# Mutations in an antibody Fv directed at a lipocalin-like protein

The target is a lipocalin-like domain-containing protein from Planctomycetia.

Target sequence: MAIYVGIWKINEDDQYATYEFGPNEDRVGVVRVAKEDGSTEVITEVPDDEKRAYSPCARRKLLLHWRKQEFPDKTCFAS

Starting Fv, with heavy (H:) and light (L:) chains each numbered sequentially: VH: QVQLQQSGAELVKPGASVKLSCKASGYTFTFRKMYWVKQRPGQGLEWIGEIAPEDGKTNFNEKFKSKATLTVDKSSSTAYMQLSSLTSEDSAVYYCTRGPSIPYWGQGTLVTVSA VL: DIQMTQSPASLSVSVGETVTITCRASENIGGFLAWYQQKQGKSPQLLVYAADYLFDGVPSRFSGSGSGTQYSLKINSLQSEDFGSYYCQHRYDSTITFGGGTKLEIK

Modelled complex:
């Protein structure tokens, strides 16, 4: 099953990097990653995503970036 | 630092056209859509339309479909909006702003349509 | 189309007061609401995204709240630099809708 999730940084401070994520820029949820330990919190799911298809992908990708100590302006998950 | 630098004020006559520019820096221009917003003096904010720099695809507020044309130049990281058939109702400040959540705005370009 | 009804349209207050501005959506918008501040002669600046998350650099005296169709921006202990106009904004698909604005004036 092919899925694309765009991931765009909206905010960043000493404690968190916060991203919007979704199938395109017009349908986005919000997730943040804690800089301390790489934990992620889904703040808002992508609209009309009853199956929650997008947030696990965004969380996985952001954890991989955190392990490299990076917080890119834009990234994506594609499978 | 993300910056959106807009072109200078325009004084134009009714019936003419004007082309406004918005030069982006501090990020990869093709990563985010650019949005345009109108604000008449003493009035609120009104969305005009958007353009995706990667492929030039646009969407418009229906009210502005025949008024505004949006383009980009990827090589200069610049977005453009042309306003046609100007009337006094087009006298406003026009902003460019970057999505998706629209955290960054240009400084605005004042367009004054005067006979 | 979703319509955003913002209230009050204007408010006259003193430094140090606490103010609340509300925005009502014509249907459930699921927390996809932002708040902007516009000082006279300046471009709008993002204050709050996702209903209640502060954008970087925004003072903690600002807070957003709400869900469903009802949302609020609260400013505790108003400062002189907070006077200006405030707008709520919702975006879904390619459609962007702003509230009508709230002008915050010195009493």
């Amino acid at each position: 099953m092919a899925i694309y999730v765009g991931i765009w940084k909206i905010n960043e401070d000493d404690q968190y990097a916060t991203y919007e994520f979704g199938p395109n820029e017009d349908r986005v949820g919000v997730v943040r990653v804690a800089k301390e330990d790489g934990s992620t919190e889904v703040i808002t799911e992508v609209p009309d995503d009853e199956k929650r298809a997008y947030s696990p992908c965004a969380r996985r990708k952001l954890l991989l970036h955190w392990r490299k100590q990076e917080f890119p302006d834009k990234t994506c998950f594609a499978s | 630092q993300v910056q959106l630098q807009q072109s200078g004020a325009e004084l134009v006559k009714p019936g003419a056209s004007v082309k406004l520019s918005c030069k982006a820096s501090g990020y990869t221009f093709t990563f985010r859509k650019m949005y345009w917003v109108k604000q008449r003096p003493g009035q609120g904010l009104e969305w005009i339309g958007e353009i995706a720099p990667e492929d030039g695809k646009t969407n418009f507020n229906e009210k502005f479909k025949s008024k505004a044309t949006l383009t980009v130049d990827k090589s200069s990281s610049t977005a453009y909006m042309q306003l046609s058939s100007l009337t006094s109702e087009d006298s406003a400040v026009y902003y460019c702003t970057r999505g998706p959540s629209i955290p960054y705005w240009g400084q605005g370009t004042l367009v004054t349509v005067s006979a | 189309d979703i319509q955003m009804t913002q209230s009050p349209a204007s408010l006259s207050v003193s430094v140090g007061e606490t103010v609340t501005i509300t925005c009502r959506a014509s249907e459930n918008i699921g927390g996809f609401l932002a708040w902007y501040q516009q000082k006279q002669g300046k471009s709008p600046q993002l204050l709050v995204y996702a209903a209640d998350y502060l954008f970087d650099g925004v003072p903690s005296r600002f807070s957003g709240s709400g869900s469903g169709t009802q949302y609020s921006l609260k400013i505790n202990s108003l400062q002189s630099e907070d006077f200006g106009s405030y707008y709520c904004q919702h975006r879904y698909d390619s459609t962007i809708t702003f509230g009508g604005g709230t002008k915050l004036e010195i009493k």

All structures and binding outcomes described here are computed, and none is measured.

Round 1. If the binder takes on H:Pro103→Leu/L:Asp93→Ser, its engagement with the target will likely be severely impaired. In the starting design, H:Pro103 of CDR-H3 rests against the target's Ile10, while L:Asp93 of CDR-L3 makes a backbone hydrogen bond with target Asp26 despite their like charges. The variant cannot be placed reliably, so its contacts offer no explanation.

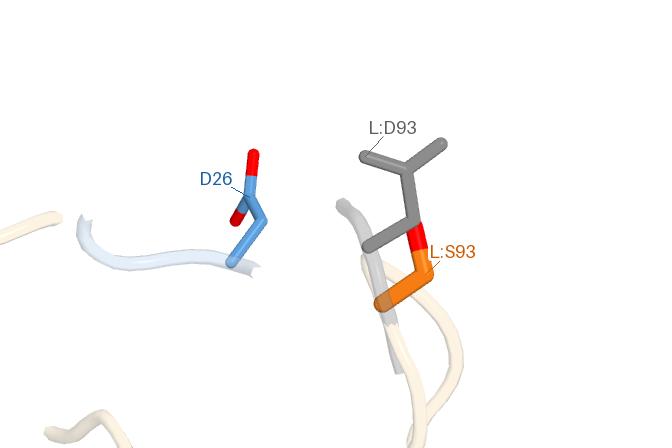
L:Asp93→Ser beside Asp26, with the old side chain in gray, the new one in orange and the target in blue. These views use one predicted model apiece and draw its polar contacts as dashes; a bond that most other predictions lack is treated as absent in the text.

Round 2. As a result of H:Pro103→Leu/L:Tyr53→Asp, predicted affinity falls sharply. L:Tyr53 of CDR-L2 normally covers the target's Ile43, a nonpolar side chain poorly suited to a carboxylate. The binding mode is again uncertain. Leucine at H:103 is common to both setbacks, but neither isolates it.

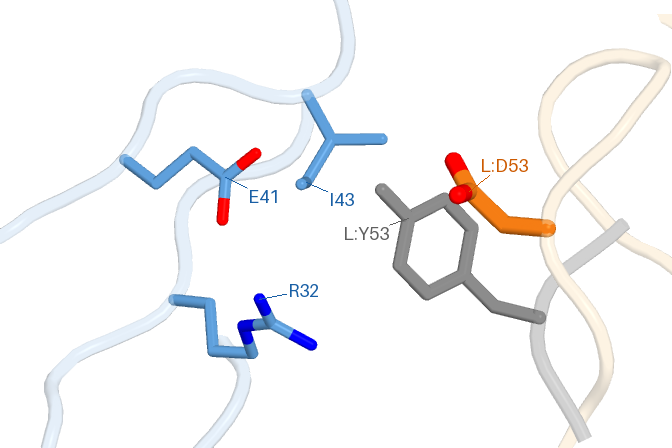
L:Tyr53→Asp with target Arg32, Glu41 and Ile43.

Round 3. According to the structural model, H:Ser101→Val/L:Tyr49→Asp greatly decreases binding. H:Ser101 of CDR-H3 touches Ile10 and hydrogen-bonds to Glu20 through both backbone and side chain. The framework residue L:Tyr49 lies across Ile10, Asn11 and Thr18 on the target's strands and hydrogen-bonds to Asn11. No dependable pose emerges, plausibly because valine lacks the hydroxyl and aspartate lacks the ring.

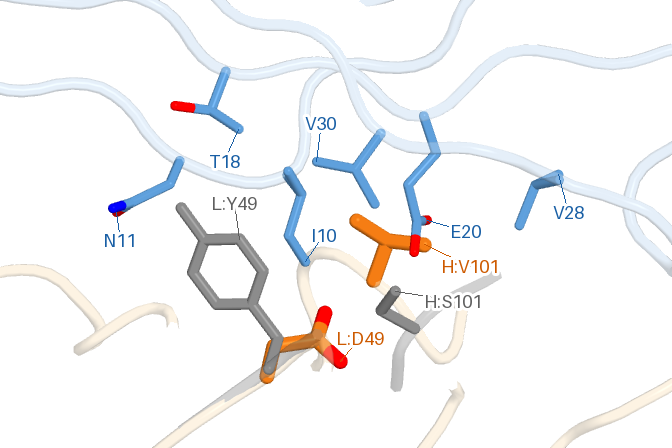
L:Tyr49→Asp and H:Ser101→Val, laid onto the earlier design's pose, with target Ile10, Asn11, Thr18 and Glu20.

Round 4. L:Tyr53→His/L:Asp93→His is predicted to be strongly unfavorable for binding. L:His53 still meets Ile43, whereas L:His93 only grazes Asp26, losing the backbone hydrogen bond along with the charge repulsion. That lost bond, or the smaller and more polar ring on Ile43, may be responsible. The starting design remains the current lead.

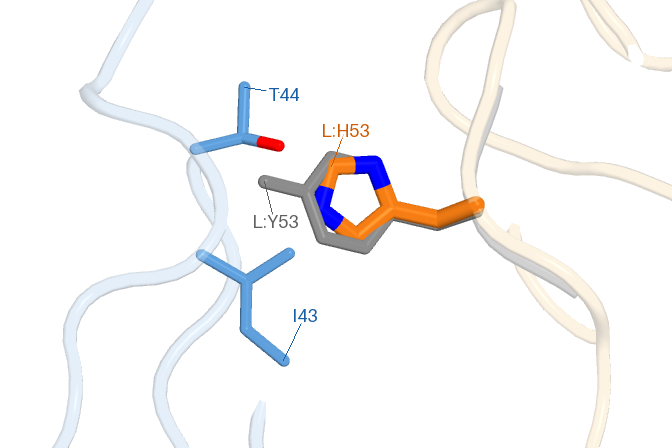
L:Tyr53→His with target Ile43 and Thr44, the old binder laid onto the new pose.

Round 5. The predicted affinity of the H:Phe31→Asp/L:Ile96→Leu variant, set against the current lead, comes out ahead. H:Asp31 of CDR-H1 keeps the backbone hydrogen bond to Trp8 and the contact with Lys74. Its charge may complement that lysine, although it also lies near Asp73. Neither residue at L:96 in CDR-L3 contacts the target steadily. The contacts do not clearly explain the gain, and both mutations are carried forward.

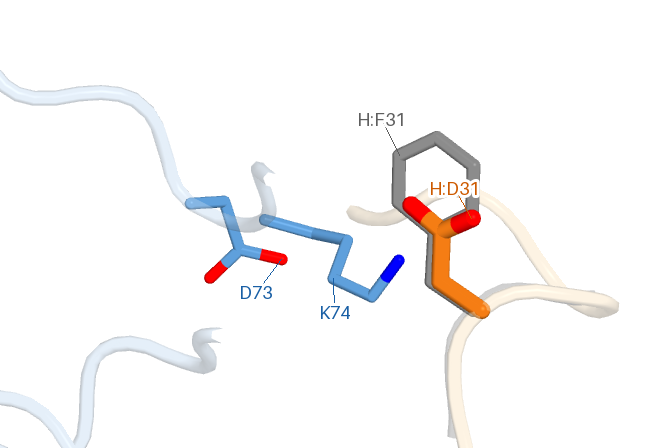
H:Phe31→Asp with target Asp73 and Lys74.

Round 6. With L:Tyr49→Ser/L:Phe55→Leu, engagement with the target will likely be much weaker. L:Tyr49 and L:Phe55 of CDR-L2 both lean on Asn11, and this pair of mutations removes both rings. The model finds no convincing arrangement for the complex, which suggests that small or aliphatic side chains cover this strand inadequately.

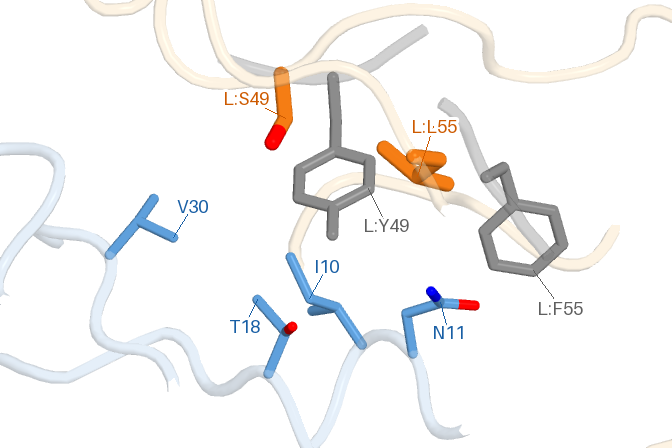
L:Tyr49→Ser and L:Phe55→Leu with target Ile10, Asn11, Thr18 and Val30.

Round 7. Following H:Lys33→Tyr/L:Phe55→Leu, computed affinity drops steeply. H:Tyr33 of CDR-H1 preserves the lysine's packing and backbone hydrogen bond with Glu25, but cannot form its salt bridge to Asp26. L:Leu55 still touches Asn11. Elsewhere, L:Tyr92 gains contact with Pro47 and L:Asp93 no longer sits close to Asp26. Losing a positive charge at this acidic loop is a plausible cause, although the leucine may contribute.

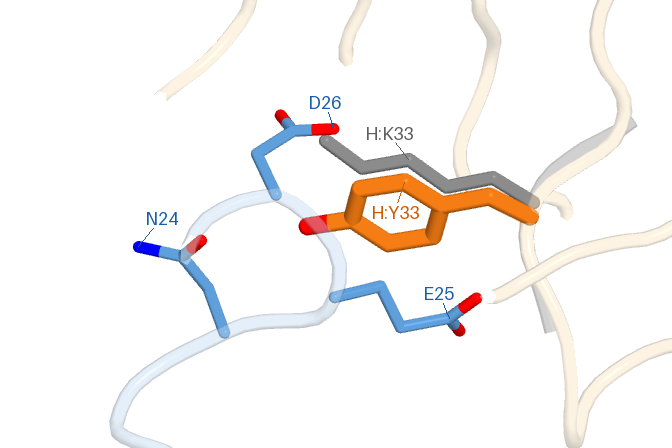
H:Lys33→Tyr with target Asn24, Glu25 and Asp26.

Round 8. In the structural model, L:Arg91→Lys/L:Asp93→Gly increases binding. L:Lys91 of CDR-L3 retains the arginine's hydrogen bond to the Glu25 backbone and adds a salt bridge to Asp26. Glycine removes the negative charge that faced Asp26 and makes little contact itself, while L:Asp56 gains contact with Asp13. Better charge complementarity at the loop probably helps, and the pair joins the current lead.

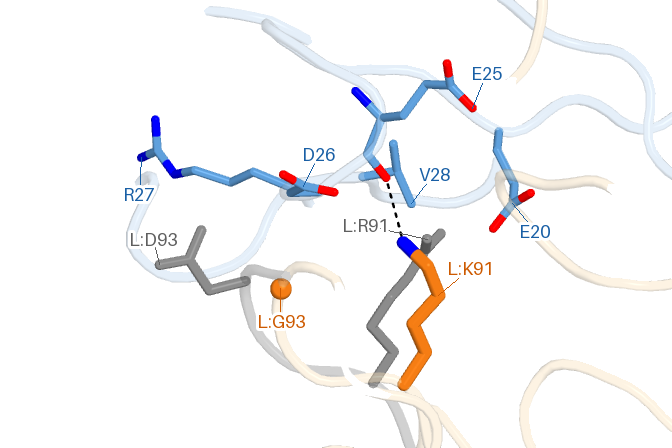
L:Arg91→Lys and L:Asp93→Gly with target Glu20, Glu25 and Asp26.

Round 9. H:Pro103→Val/L:Phe32→Met is predicted to be favorable for binding. H:Val103 only brushes Ile10, as the proline does by this stage. In CDR-L1, L:Phe32 lies against Thr44 and Pro47, whereas methionine reaches Val30 and Thr44. Its flexible nonpolar chain may fit these strand residues better, though the two mutations cannot be separated. Both are kept, showing that proline is not required at H:103.

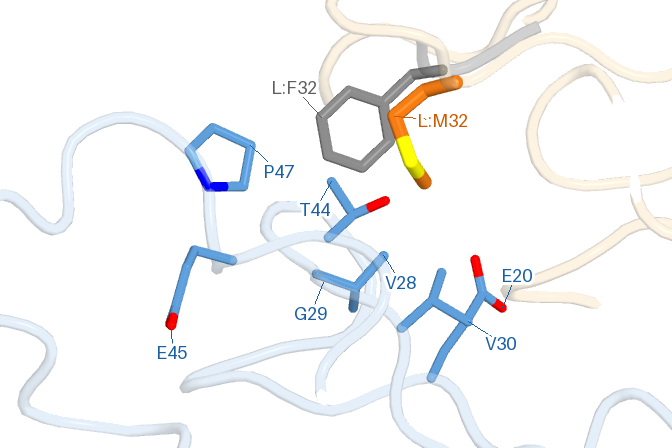
L:Phe32→Met with target Val30, Thr44 and Pro47.

Round 10. Set against the current lead, the L:Asp56→Lys/L:Gly93→Arg variant comes out about even in predicted affinity. L:Lys56 of CDR-L2 keeps the backbone hydrogen bond to Asn11 and sheds both the repulsion and the packing with Asp13. L:Arg93 hardly reaches Asp26, and L:Lys91 loses its salt bridge. Neither added charge finds a partner, and the lead is unchanged.

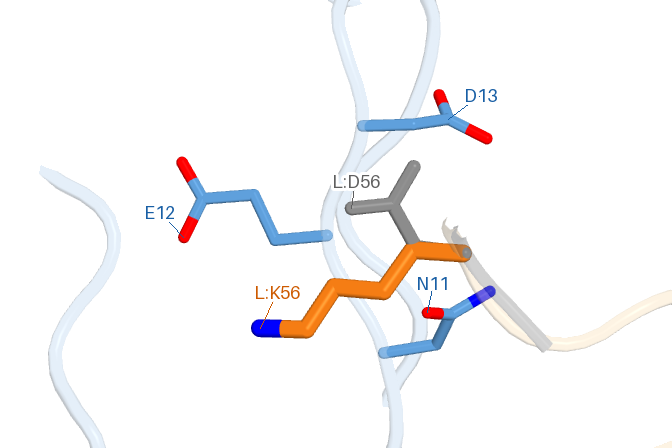
L:Asp56→Lys with target Asn11, Glu12 and Asp13.

Round 11. If the binder takes on H:Tyr35→Lys/H:Glu50→Ser, its engagement will likely be preserved. H:Tyr35 of CDR-H1 skims Asp26, and H:Glu50 of CDR-H2 holds a like charge near it. Neither replacement makes a lasting contact, and the L:Lys91 salt bridge again disappears, perhaps offsetting the relief of repulsion. The pair is not adopted.

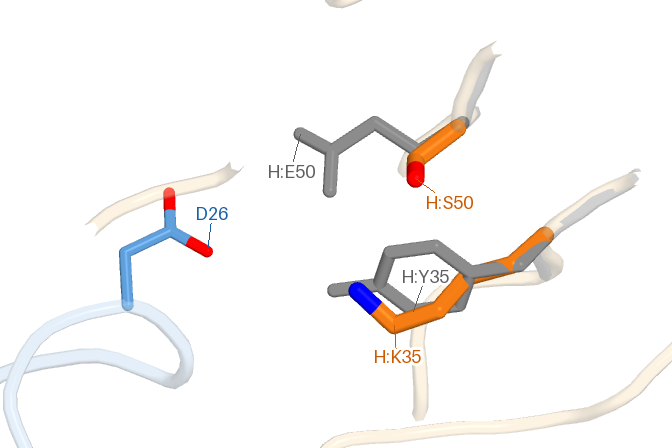
H:Glu50→Ser and H:Tyr35→Lys with target Asp26.

Round 12. As a result of H:Arg32→Phe/H:Glu50→Arg, predicted affinity decreases. H:Arg32 of CDR-H1 lies on Trp8, hydrogen-bonds to the backbones of Lys9 and Asp73, and forms a salt bridge with Asp73. Phenylalanine offers only packing, against Trp8, Asp73 and Lys74, and H:Asp31 is no longer close to Asp73. H:Arg50 gains a salt bridge to Asp26, but H:Lys33 loses its own and H:Pro100 loses contact with Glu20. The new charge thus appears to replace an existing interaction without adding to it.

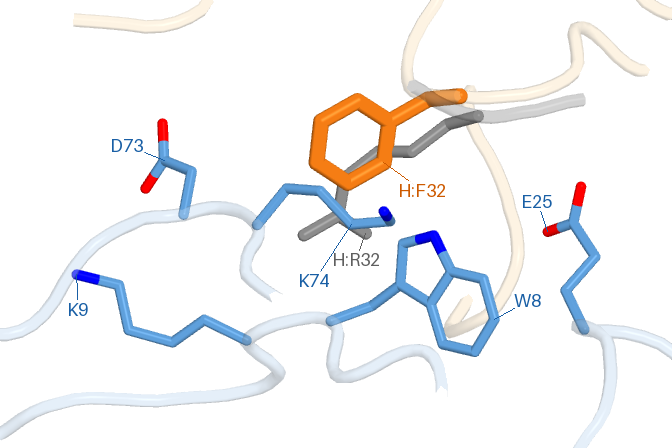
H:Arg32→Phe with target Trp8, Lys9, Asp73 and Lys74.

Round 13. According to the structural model, H:Arg32→Asn/L:Gly93→Arg leaves binding essentially unaffected. H:Asn32 only lightly touches Trp8, Glu25 and Asp73, and L:Arg93 stays marginal to Asp26. The L:Lys91 salt bridge is lost, as is the repulsion between H:Asp31 and Asp73. The contacts do not readily explain this tolerance, which cautions against regarding H:Arg32 as indispensable. The current lead stands.

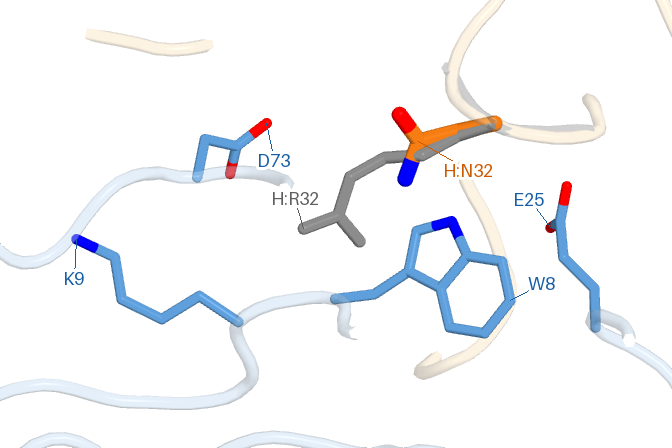
H:Arg32→Asn with target Trp8, Lys9, Glu25 and Asp73.

Round 14. L:Tyr49→Asn/L:Phe55→Trp is expected to be highly unfavorable for binding. In the current lead, L:Tyr49 hydrogen-bonds to Thr18 as well as Asn11. Asparagine remains polar but cannot span the same surface, and tryptophan may crowd Asn11. These are inferences only, since the variant's placement is unresolved.

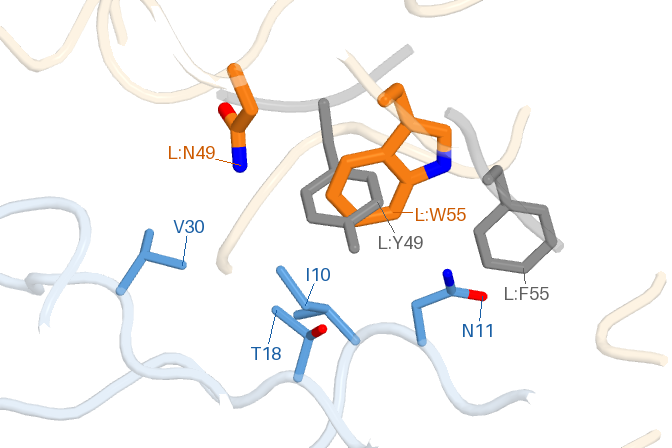
L:Tyr49→Asn and L:Phe55→Trp with target Ile10, Asn11, Thr18 and Val30.

Round 15. The computed affinity of the L:Tyr49→Phe/L:Gly93→Leu variant comes out level with the current lead, which is retained. L:Phe49 gives up the hydrogen bonds but still covers Ile10, Asn11 and Thr18. L:Leu93 scarcely meets Asp26, and the L:Lys91 salt bridge is lost. Taken with the aspartate, serine and asparagine variants, this suggests that the ring at L:49 matters more than the hydroxyl.

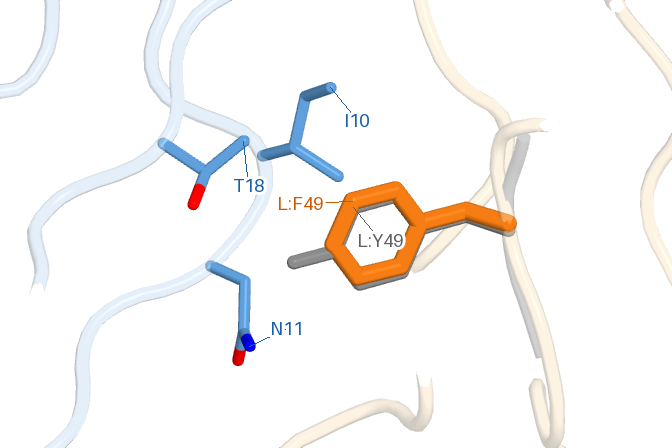
L:Tyr49→Phe with target Ile10, Asn11 and Thr18.

Round 16. With H:Arg98→Lys/L:Lys91→Tyr, engagement will likely be severely impaired. In the current lead, H:Arg98 of CDR-H3 forms a salt bridge with Asp73, and L:Lys91 engages Glu25 and Asp26. No reliable complex is obtained. Because other variants tolerate losing the L:Lys91 salt bridge, likelier causes are the bulk of tyrosine, loss of the Glu25 hydrogen bond or the shorter reach of H:Lys98.

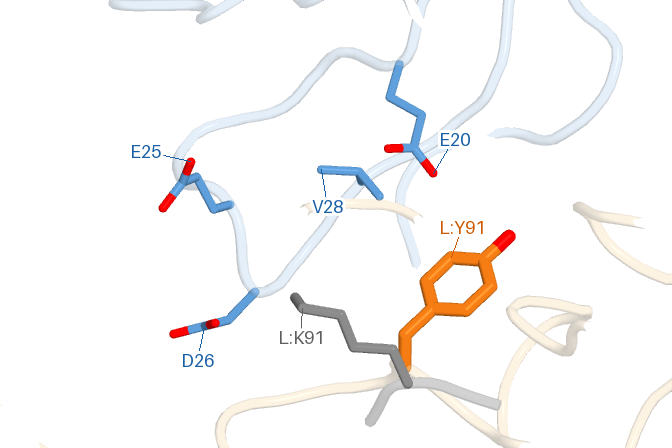
L:Lys91→Tyr with target Glu20, Glu25, Asp26 and Val28.

Round 17. Following H:Arg32→Lys/L:Leu54→Asp, predicted affinity decreases greatly. Lysine keeps the positive charge that faces Asp73 but has fewer hydrogen-bond donors, and L:Leu54 of CDR-L2 has only slight contact with Asn11. The model settles on no clear pose. Since asparagine is tolerated at H:32, the new aspartate may be disturbing CDR-L2, although this is not tested alone.

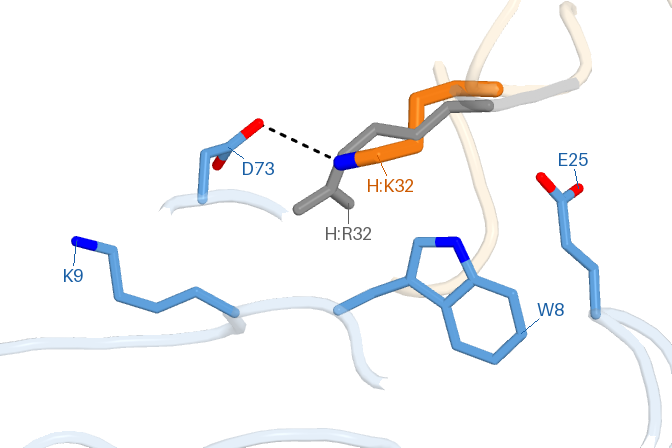
H:Arg32→Lys with target Trp8, Lys9, Glu25 and Asp73.

The best design overall is that of round 9, which carries H:Phe31→Asp/H:Pro103→Val/L:Phe32→Met/L:Arg91→Lys/L:Asp93→Gly/L:Ile96→Leu. It is predicted to bind far better than the starting design, and its interface is modelled with confidence.

Final sequence: VH: QVQLQQSGAELVKPGASVKLSCKASGYTFTDRKMYWVKQRPGQGLEWIGEIAPEDGKTNFNEKFKSKATLTVDKSSSTAYMQLSSLTSEDSAVYYCTRGPSIVYWGQGTLVTVSA VL: DIQMTQSPASLSVSVGETVTITCRASENIGGMLAWYQQKQGKSPQLLVYAADYLFDGVPSRFSGSGSGTQYSLKINSLQSEDFGSYYCQHKYGSTLTFGGGTKLEIK

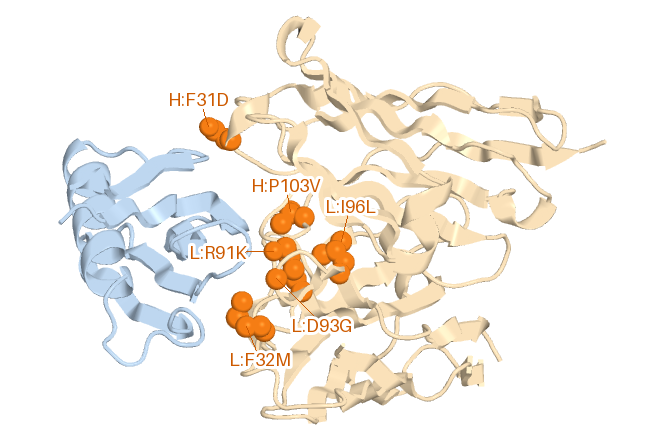
The final complex, with the target in pale blue, the binder in pale orange and side chains that differ from the start as orange spheres.

Although every mutation is assessed in a pair, the predictions favor a consistent pattern. The target's Ile10, Asn11 and Thr18 call for an aromatic ring at L:49, either tyrosine or phenylalanine, with L:Phe55 alongside. Nearby strand residues are served by L:Tyr53 on Ile43, flexible nonpolar L:Met32 on Val30 and Thr44, and H:Pro100 and the hydroxyl of H:Ser101 at Glu20. The acidic Glu25–Asp26 loop favors lysines at H:33 and L:91, with glycine in place of aspartate at L:93. Around Trp8, Asp73 and Lys74, the best design uses H:Asp31 and arginines at H:32 and H:98, though asparagine is tolerated at H:32.

The predictions argue against small polar residues at L:49 and tyrosine in place of either loop-facing lysine. More tentatively, they disfavor replacing L:Tyr53, L:Phe55, H:Arg98 or H:Ser101, and introducing leucine at H:103 or aspartate at L:54. Further positive charge around Asp26 brings no predicted benefit.